# Minibinder interface with a Rhodothermaceae T9SS sorting domain

The chemical problem at this site was to cover exposed β-strands whose surface mixes hydrophobic, polar and positively charged side chains. A binder had to satisfy backbone hydrogen-bonding groups while fitting the varied chemistry around them. The target was a T9SS type A sorting domain-containing protein from a Rhodothermaceae bacterium.

Target sequence: MKIQFRLRSPTGSEETPENGKTDLLGNYPNPFTDATVISYQVGRPSHIVLEVFNTLGQSVRTLADHHHPAGKHTTILNADGLSTGTNSYRLTGDEIAKRTLQYLGK

Starting minibinder, 63 residues: MSRRERRSIIEGLRFIIRYAAENGEEIDVDIDEEFFSAEELREILQDIARDEGLELELEFIED

Structure prediction before any mutation:
């Protein structure tokens, strides 16, 4: 079960920031040793699949596989199933985006 | 969950909180219960905001 919190500034604008197109925003920390937080943007309500691939190109984790509203989203990737070095993650929705991440190892 | 894993996650959440505050953006934080309970996550986000000197509203989103 997912726990969802919406973060917002109480003194911020009533205008929501303009939603960009569906894309990966990156992960932090990067490089990482144990876990990292992945951020991504959904341009319009759509079904999103977010997958992680190890250094051998094998799919090792599915972080999301459900309908998302438009806006910015985050989730956690722990190191389970990852290899030391460059791994990758792919967002599939109304657009497809791919990024790499650097896992330093345990 | 290991202490190092927890620290890395908190570091990532701190980045997101600073980003949201700087840009006036709404960001949904979707986290599996295996990492934190709802109570723990709320406390972590509030503690980070306090440490950063930021005021953030947290709205728990239920299914």
């Amino acid at each position: 079960m997912k726990i969802q919190f919406r973060l917002r500034s109480p003194t911020g604008s009533e205008e929501t920031p303009e939603n960009g197109k569906t894309d990966l925003l990156g992960n932090y920390p990067n490089p990482f040793t144990d876990a990292t937080v992945i951020s991504y943007q959904v341009g319009r309500p759509s079904h999103i699949v977010l997958e992680v691939f190890n250094t051998l190109g094998q799919s090792v984790r599915t972080l999301a596989d459900h309908h998302h509203p438009a806006g910015k989203h985050t989730t956690i990737l722990n190191a389970d199933g990852l290899s030391t070095g460059t791994n990758s993650y792919r967002l599939t929705g109304d657009e497809i985006a791919k990024r790499t991440l650097q896992y330093l190892g345990k | 969950m290991s202490r190092r894993e927890r620290r890395s996650i908190i570091e990532g959440l701190r980045f997101i909180i600073r980003y949201a505050a700087e840009n006036g953006e709404e960001i949904d934080v979707d986290i599996d219960e295996e990492f934190f309970s709802a109570e723990e996550l709320r406390e972590i986000l509030q503690d980070i905001a306090r440490d950063e000197g930021l005021e953030l509203e947290l709205e728990f989103i239920e299914d």

In the starting model, the binder's strand 1 paired with the target's N-terminal strand and with the strand carrying target K72 and T74. Binder strand 2 ran along the other side of the N-terminal strand, and the binder's helices added side-chain packing.

All structures and binding outcomes here were estimated by computation, and none was measured. Each candidate carried one substitution and was compared with the template, meaning the best design up to that point.

## Strand 1 and the loop leading into it

E25R appeared detrimental to predicted binding. In the binder loop before strand 1, E25 had formed a salt bridge with target K72. Arginine still lay against that lysine but brought a positive charge close to it, so attraction probably gave way to repulsion. The template kept E25.

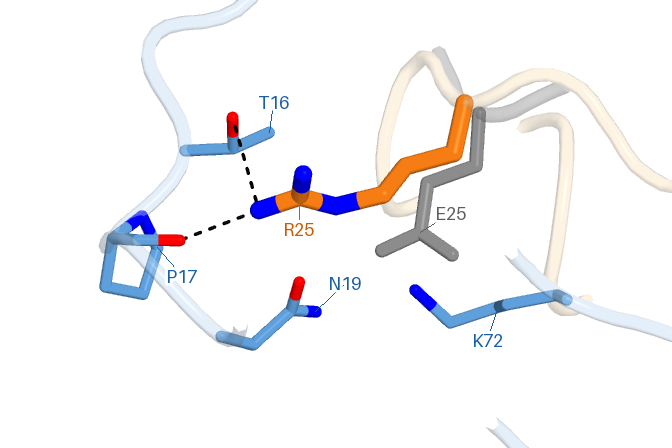
E25R near target K72, T16, P17 and N19, with the old side chain in gray, the new one in orange and target residues in blue. The close-ups each come from a single predicted structure, whose polar contacts are dashed; a bond that most other predictions lack is treated as absent in the text.

Against the target, the D32A form was predicted to perform worse than the template. Binder D32, in strand 1, had made a salt bridge with target K2, whereas alanine only grazed target M1 and K2. Packing shifted elsewhere too, but losing the charge pair was the simplest explanation. The aspartate was retained.

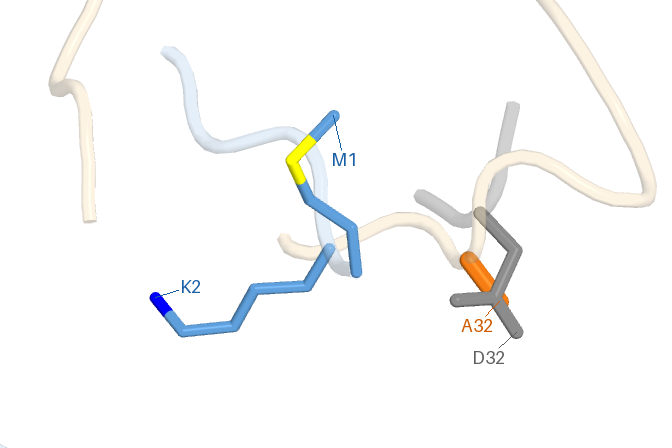
D32A beside target M1 and K2.

The D30S variant's computed affinity decreased. From the middle of binder strand 1, D30 had packed and hydrogen-bonded against target Q4, with further hydrogen bonds to target T74 and T75 involving the backbone. Serine made only glancing contact with these residues. The smaller side chain seemed to leave the strand less firmly seated, and it was not adopted.

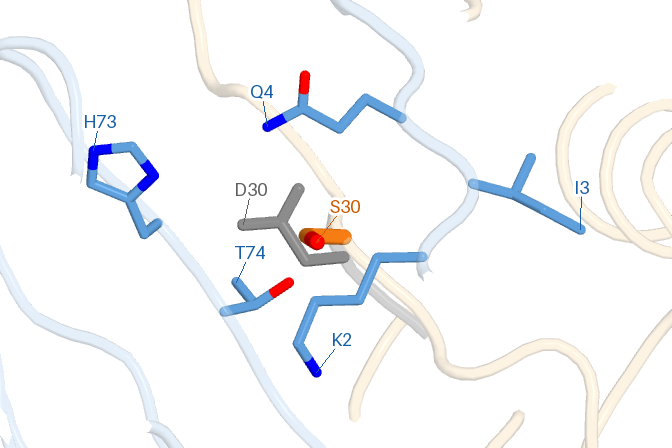
D30S with target K2, I3, Q4, H73 and T74.

Making D30E in the binder lowered predicted binding. Glutamate preserved the charge and the bonds to target T74 and T75, and it reached target K2 and H66, hydrogen-bonding to the latter. However, the hydrogen bond to target Q4 was gone. Charge alone was evidently insufficient, and the longer, more flexible side chain may have fitted less well. D30 stayed.

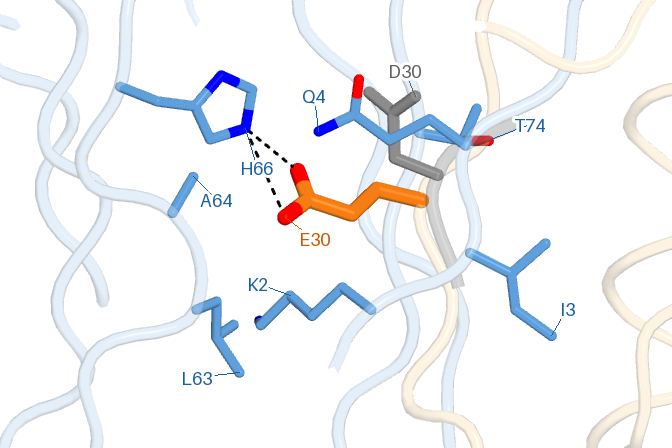
D30E among target K2, Q4, H66 and T74.

## The face of helix 1

For I16Q, the predicted effect on binding was favorable. Isoleucine on binder helix 1 had rested against target T74. Glutamine kept that contact, extended to target V37 and S39, and hydrogen-bonded to the V37 backbone. Its amide probably helped by satisfying a backbone group, which a hydrocarbon side chain cannot do. Binder L13 and I17 also gained packing on target V37 and L7, respectively, although a few other contacts lapsed. This candidate became the template.

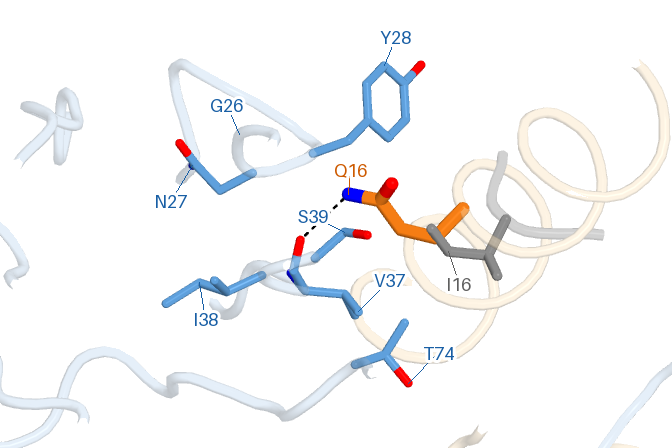
I16Q with target Y28, V37, S39 and T74.

S8K appeared severely detrimental to binding in the prediction. The small serine on binder helix 1 had sat against target A35. With lysine, the complex could not be modelled reliably, so there were no new contacts to interpret. A long, charged side chain plausibly lacked room there. The template kept S8.

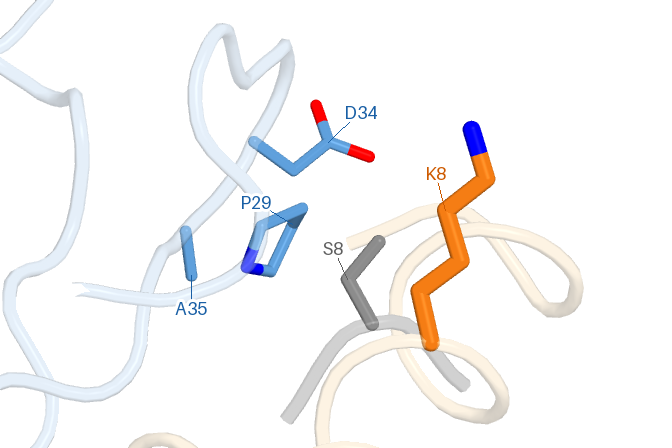
S8K near target P29, D34 and A35.

## The paired strands and their entry loops

The E55D form was predicted to outperform the template against the target. In the binder loop before strand 2, E55 had touched target P10 and made a backbone hydrogen bond with target R8. The shorter aspartate kept only the P10 contact, while binder D30 regained packing on target Q4. These contacts did not clearly explain the improvement. E55D was carried forward alongside I16Q.

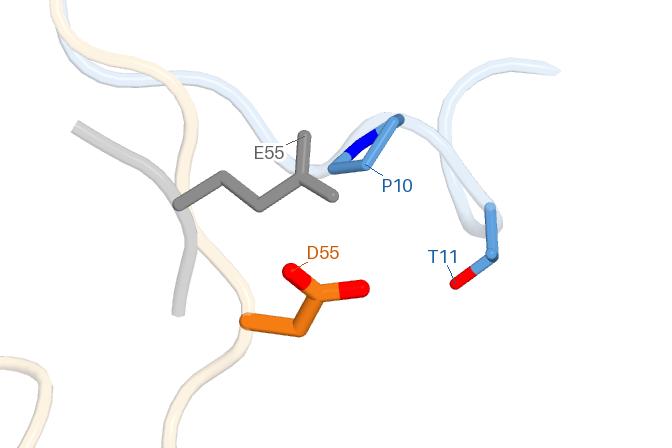
E55D near target P10 and T11, with the old binder overlaid on the new pose.

The I27L variant's modelled affinity was about the same as the template's. In binder strand 1, either isomer kept the backbone pairing with target L7 and packed against target K72 and T74. Leucine added contact with target H73, while binder D28 lost a hydrogen bond to target T74. The position seemed to accept either hydrophobic shape, and I27 remained.

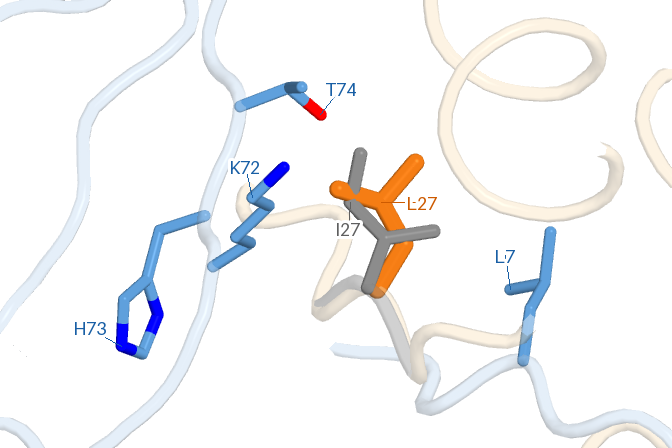
I27L with target L7, K72, H73 and T74.

With F60G in the binder, predicted binding went down. F60, in binder strand 2, had packed its ring against target F5, while glycine scarcely reached target Q4 or F5. Removing the ring probably left hydrophobic surface uncovered, and glycine's flexibility may also have loosened the strand. The phenylalanine was kept.

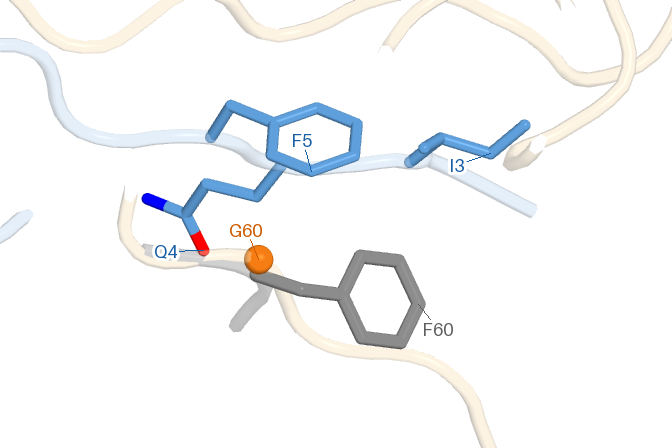
F60G beside target I3, Q4 and F5.

E26Q had a favorable computed effect on binding. In the template, this binder loop glutamate had touched target R8 without forming a salt bridge. Glutamine packed against both target R6 and R8, and binder L56 also came into contact with R8. A neutral amide may be easier to shield from water than an unpaired carboxylate, even beside arginines. E26Q joined I16Q and E55D in the template.

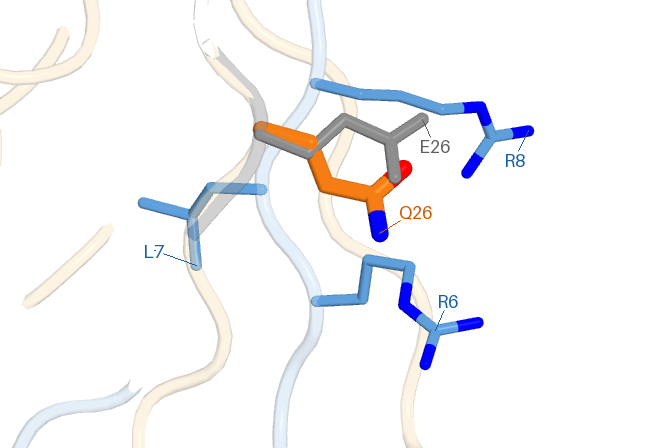
E26Q alongside target R6, L7 and R8.

## Side chains on helix 1 and strand 2

E5S appeared detrimental to modelled binding. By this stage, E5 near the start of binder helix 1 was hydrogen-bonded to target N78. Serine only brushed target D34, A35 and N78, suggesting that it was too short to maintain the bond. E5 was left in place.

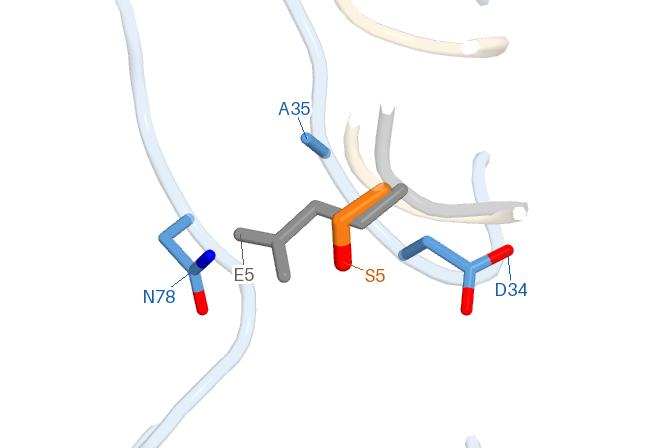
E5S near target D34, A35 and N78.

Against the target, the L58F form fell below the template in the prediction. Both leucine and phenylalanine at this position in binder strand 2 packed on target L7. With the ring present, however, binder L56 lost contact with target L7 and R8. The extra bulk may have displaced neighboring packing without adding a partner of its own. The template kept L58.

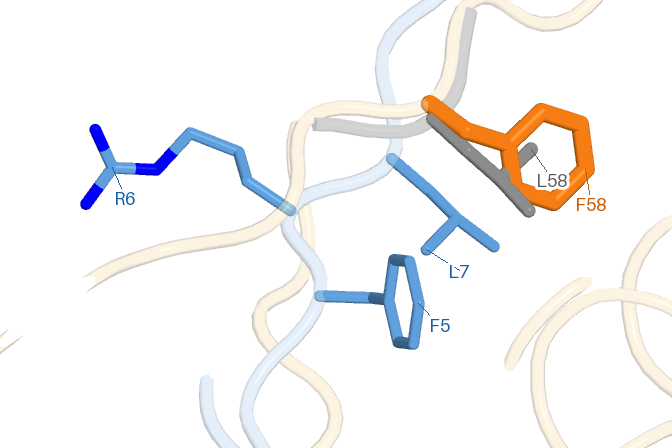
L58F with target F5, R6 and L7.

## The middle of strand 1

The I31M variant's predicted affinity decreased. Binder I31 had paired through its backbone with target I3 and packed against target T75 and I76. Methionine retained the pairing and the I76 contact but no longer touched T75. Binder D30 also lost its bond to target T75, and binder L41 lost contact with target I3. The branched isoleucine probably held this region together better than the flexible methionine, and it was retained.

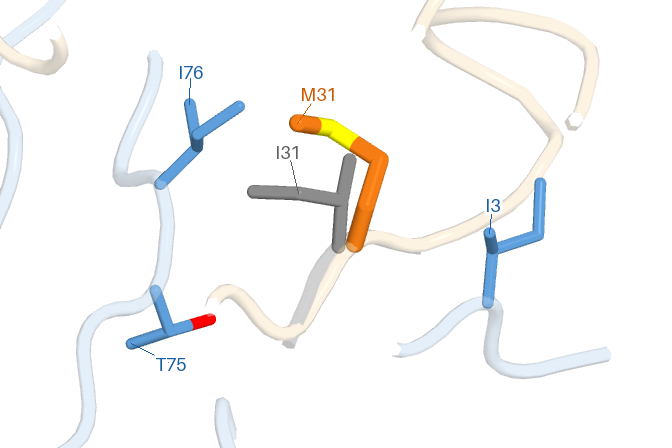
I31M among target I3, T75 and I76.

Making D28L sent computed binding down. Binder D28 had formed a salt bridge with target R6, packed against target R6 and H73, and paired through its backbone with target K72 and T74. Leucine preserved the packing and pairing but could not make the salt bridge. Nearby, binder Q26 lost contact with target R6, and binder L56 with target L7 and R8. These losses together may have accounted for the decline, and D28 stayed.

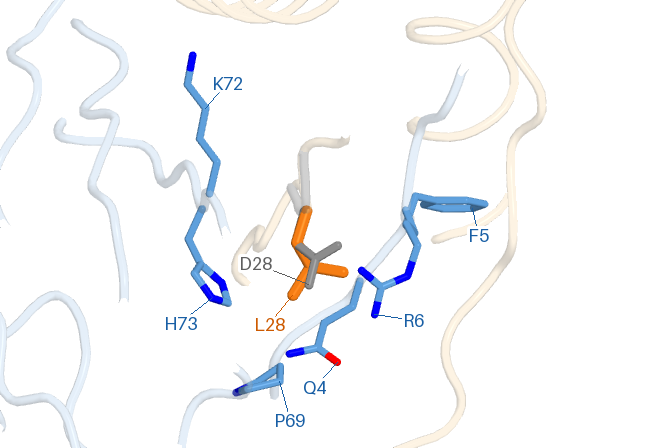
D28L with target R6, P69, K72 and H73.

For D30H, the predicted effect on binding was roughly neutral. Histidine kept the packing on target Q4 and the bonds to target T74 and T75, and it hydrogen-bonded to target H73 in place of Q4. Binder D32 also recovered its salt bridge with target K2, which the template had lost along the way. These gains may have compensated in a way that glutamate's bond to target H66 had not. A negative charge thus seemed dispensable at binder position 30, but the template kept its aspartate.

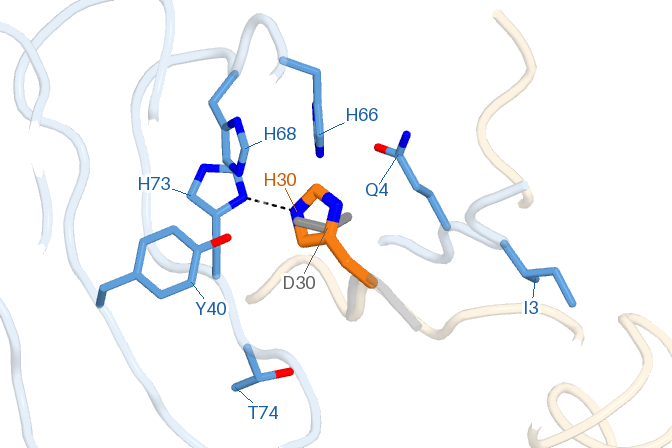
D30H among target Q4, H66, H73 and T74.

D28I appeared inconsequential for predicted binding. Like leucine, isoleucine gave up the salt bridge with target R6 while keeping the packing and backbone pairing. This time the surrounding contacts survived, binder E59 formed a salt bridge with target R6, and binder L45 reached target L7. The replacement charge pair and the strand preference of a β-branched residue could explain why isoleucine was tolerated where leucine was not. The template was unchanged.

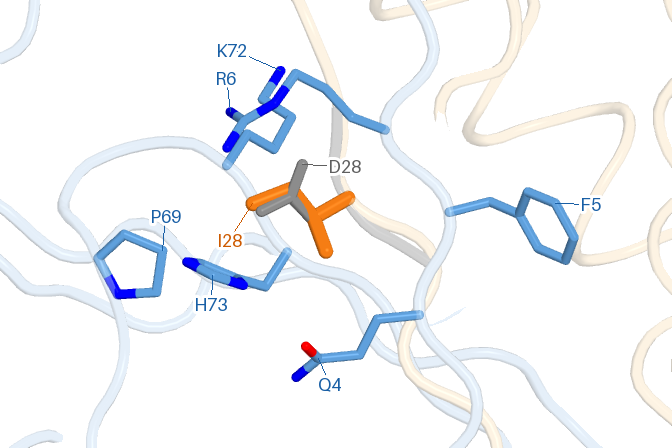
D28I with target R6, P69, K72 and H73.

## The assembled interface

The best design overall carried I16Q+E26Q+E55D. It was predicted to bind far better than the starting design, and its interface was modelled with confidence.

Final sequence: MSRRERRSIIEGLRFQIRYAAENGEQIDVDIDEEFFSAEELREILQDIARDEGLDLELEFIED

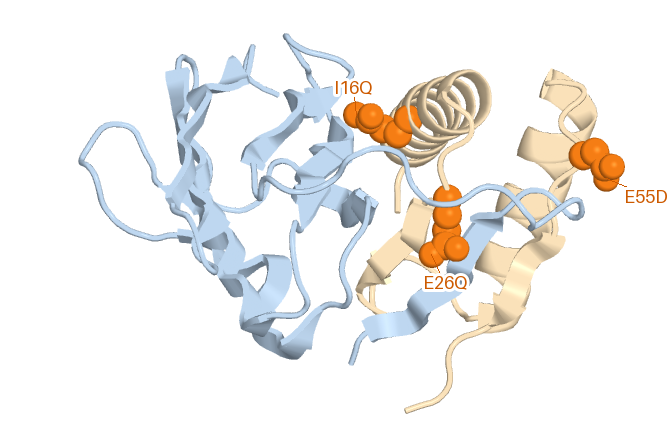
The whole final complex, with the target in pale blue, the binder in pale orange and side chains that differ from the start as orange spheres.

The predictions favored a binder that held the target's N-terminal strand between its own strands, with strand 1 also pairing at target K72 and T74. Hydrophobic side chains supported this arrangement: binder F60 on target F5, L58 on target L7, and I31 on target T75 and I76. Binder position 27 accepted isoleucine or leucine.

Among the binder's polar positions, the models preferred glutamine at 16 for the target V37 backbone, glutamine at 26 beside target R6 and R8, and glutamate at 5 to reach target N78. They also favored glutamate at 25 opposite target K72 and, for less clear reasons, aspartate at 55. Aspartate beat alanine at 32, although its salt bridge was absent from the final model. Position 28 accepted aspartate or isoleucine, and position 30 aspartate or histidine.

Above all, the predictions argued against lysine at binder position 8, where a small serine sat against target A35. They also disfavored a positive charge at 25, serine at 5, leucine at 28, serine or glutamate at 30, methionine at 31, an aromatic ring at 58 and removal of the ring at 60.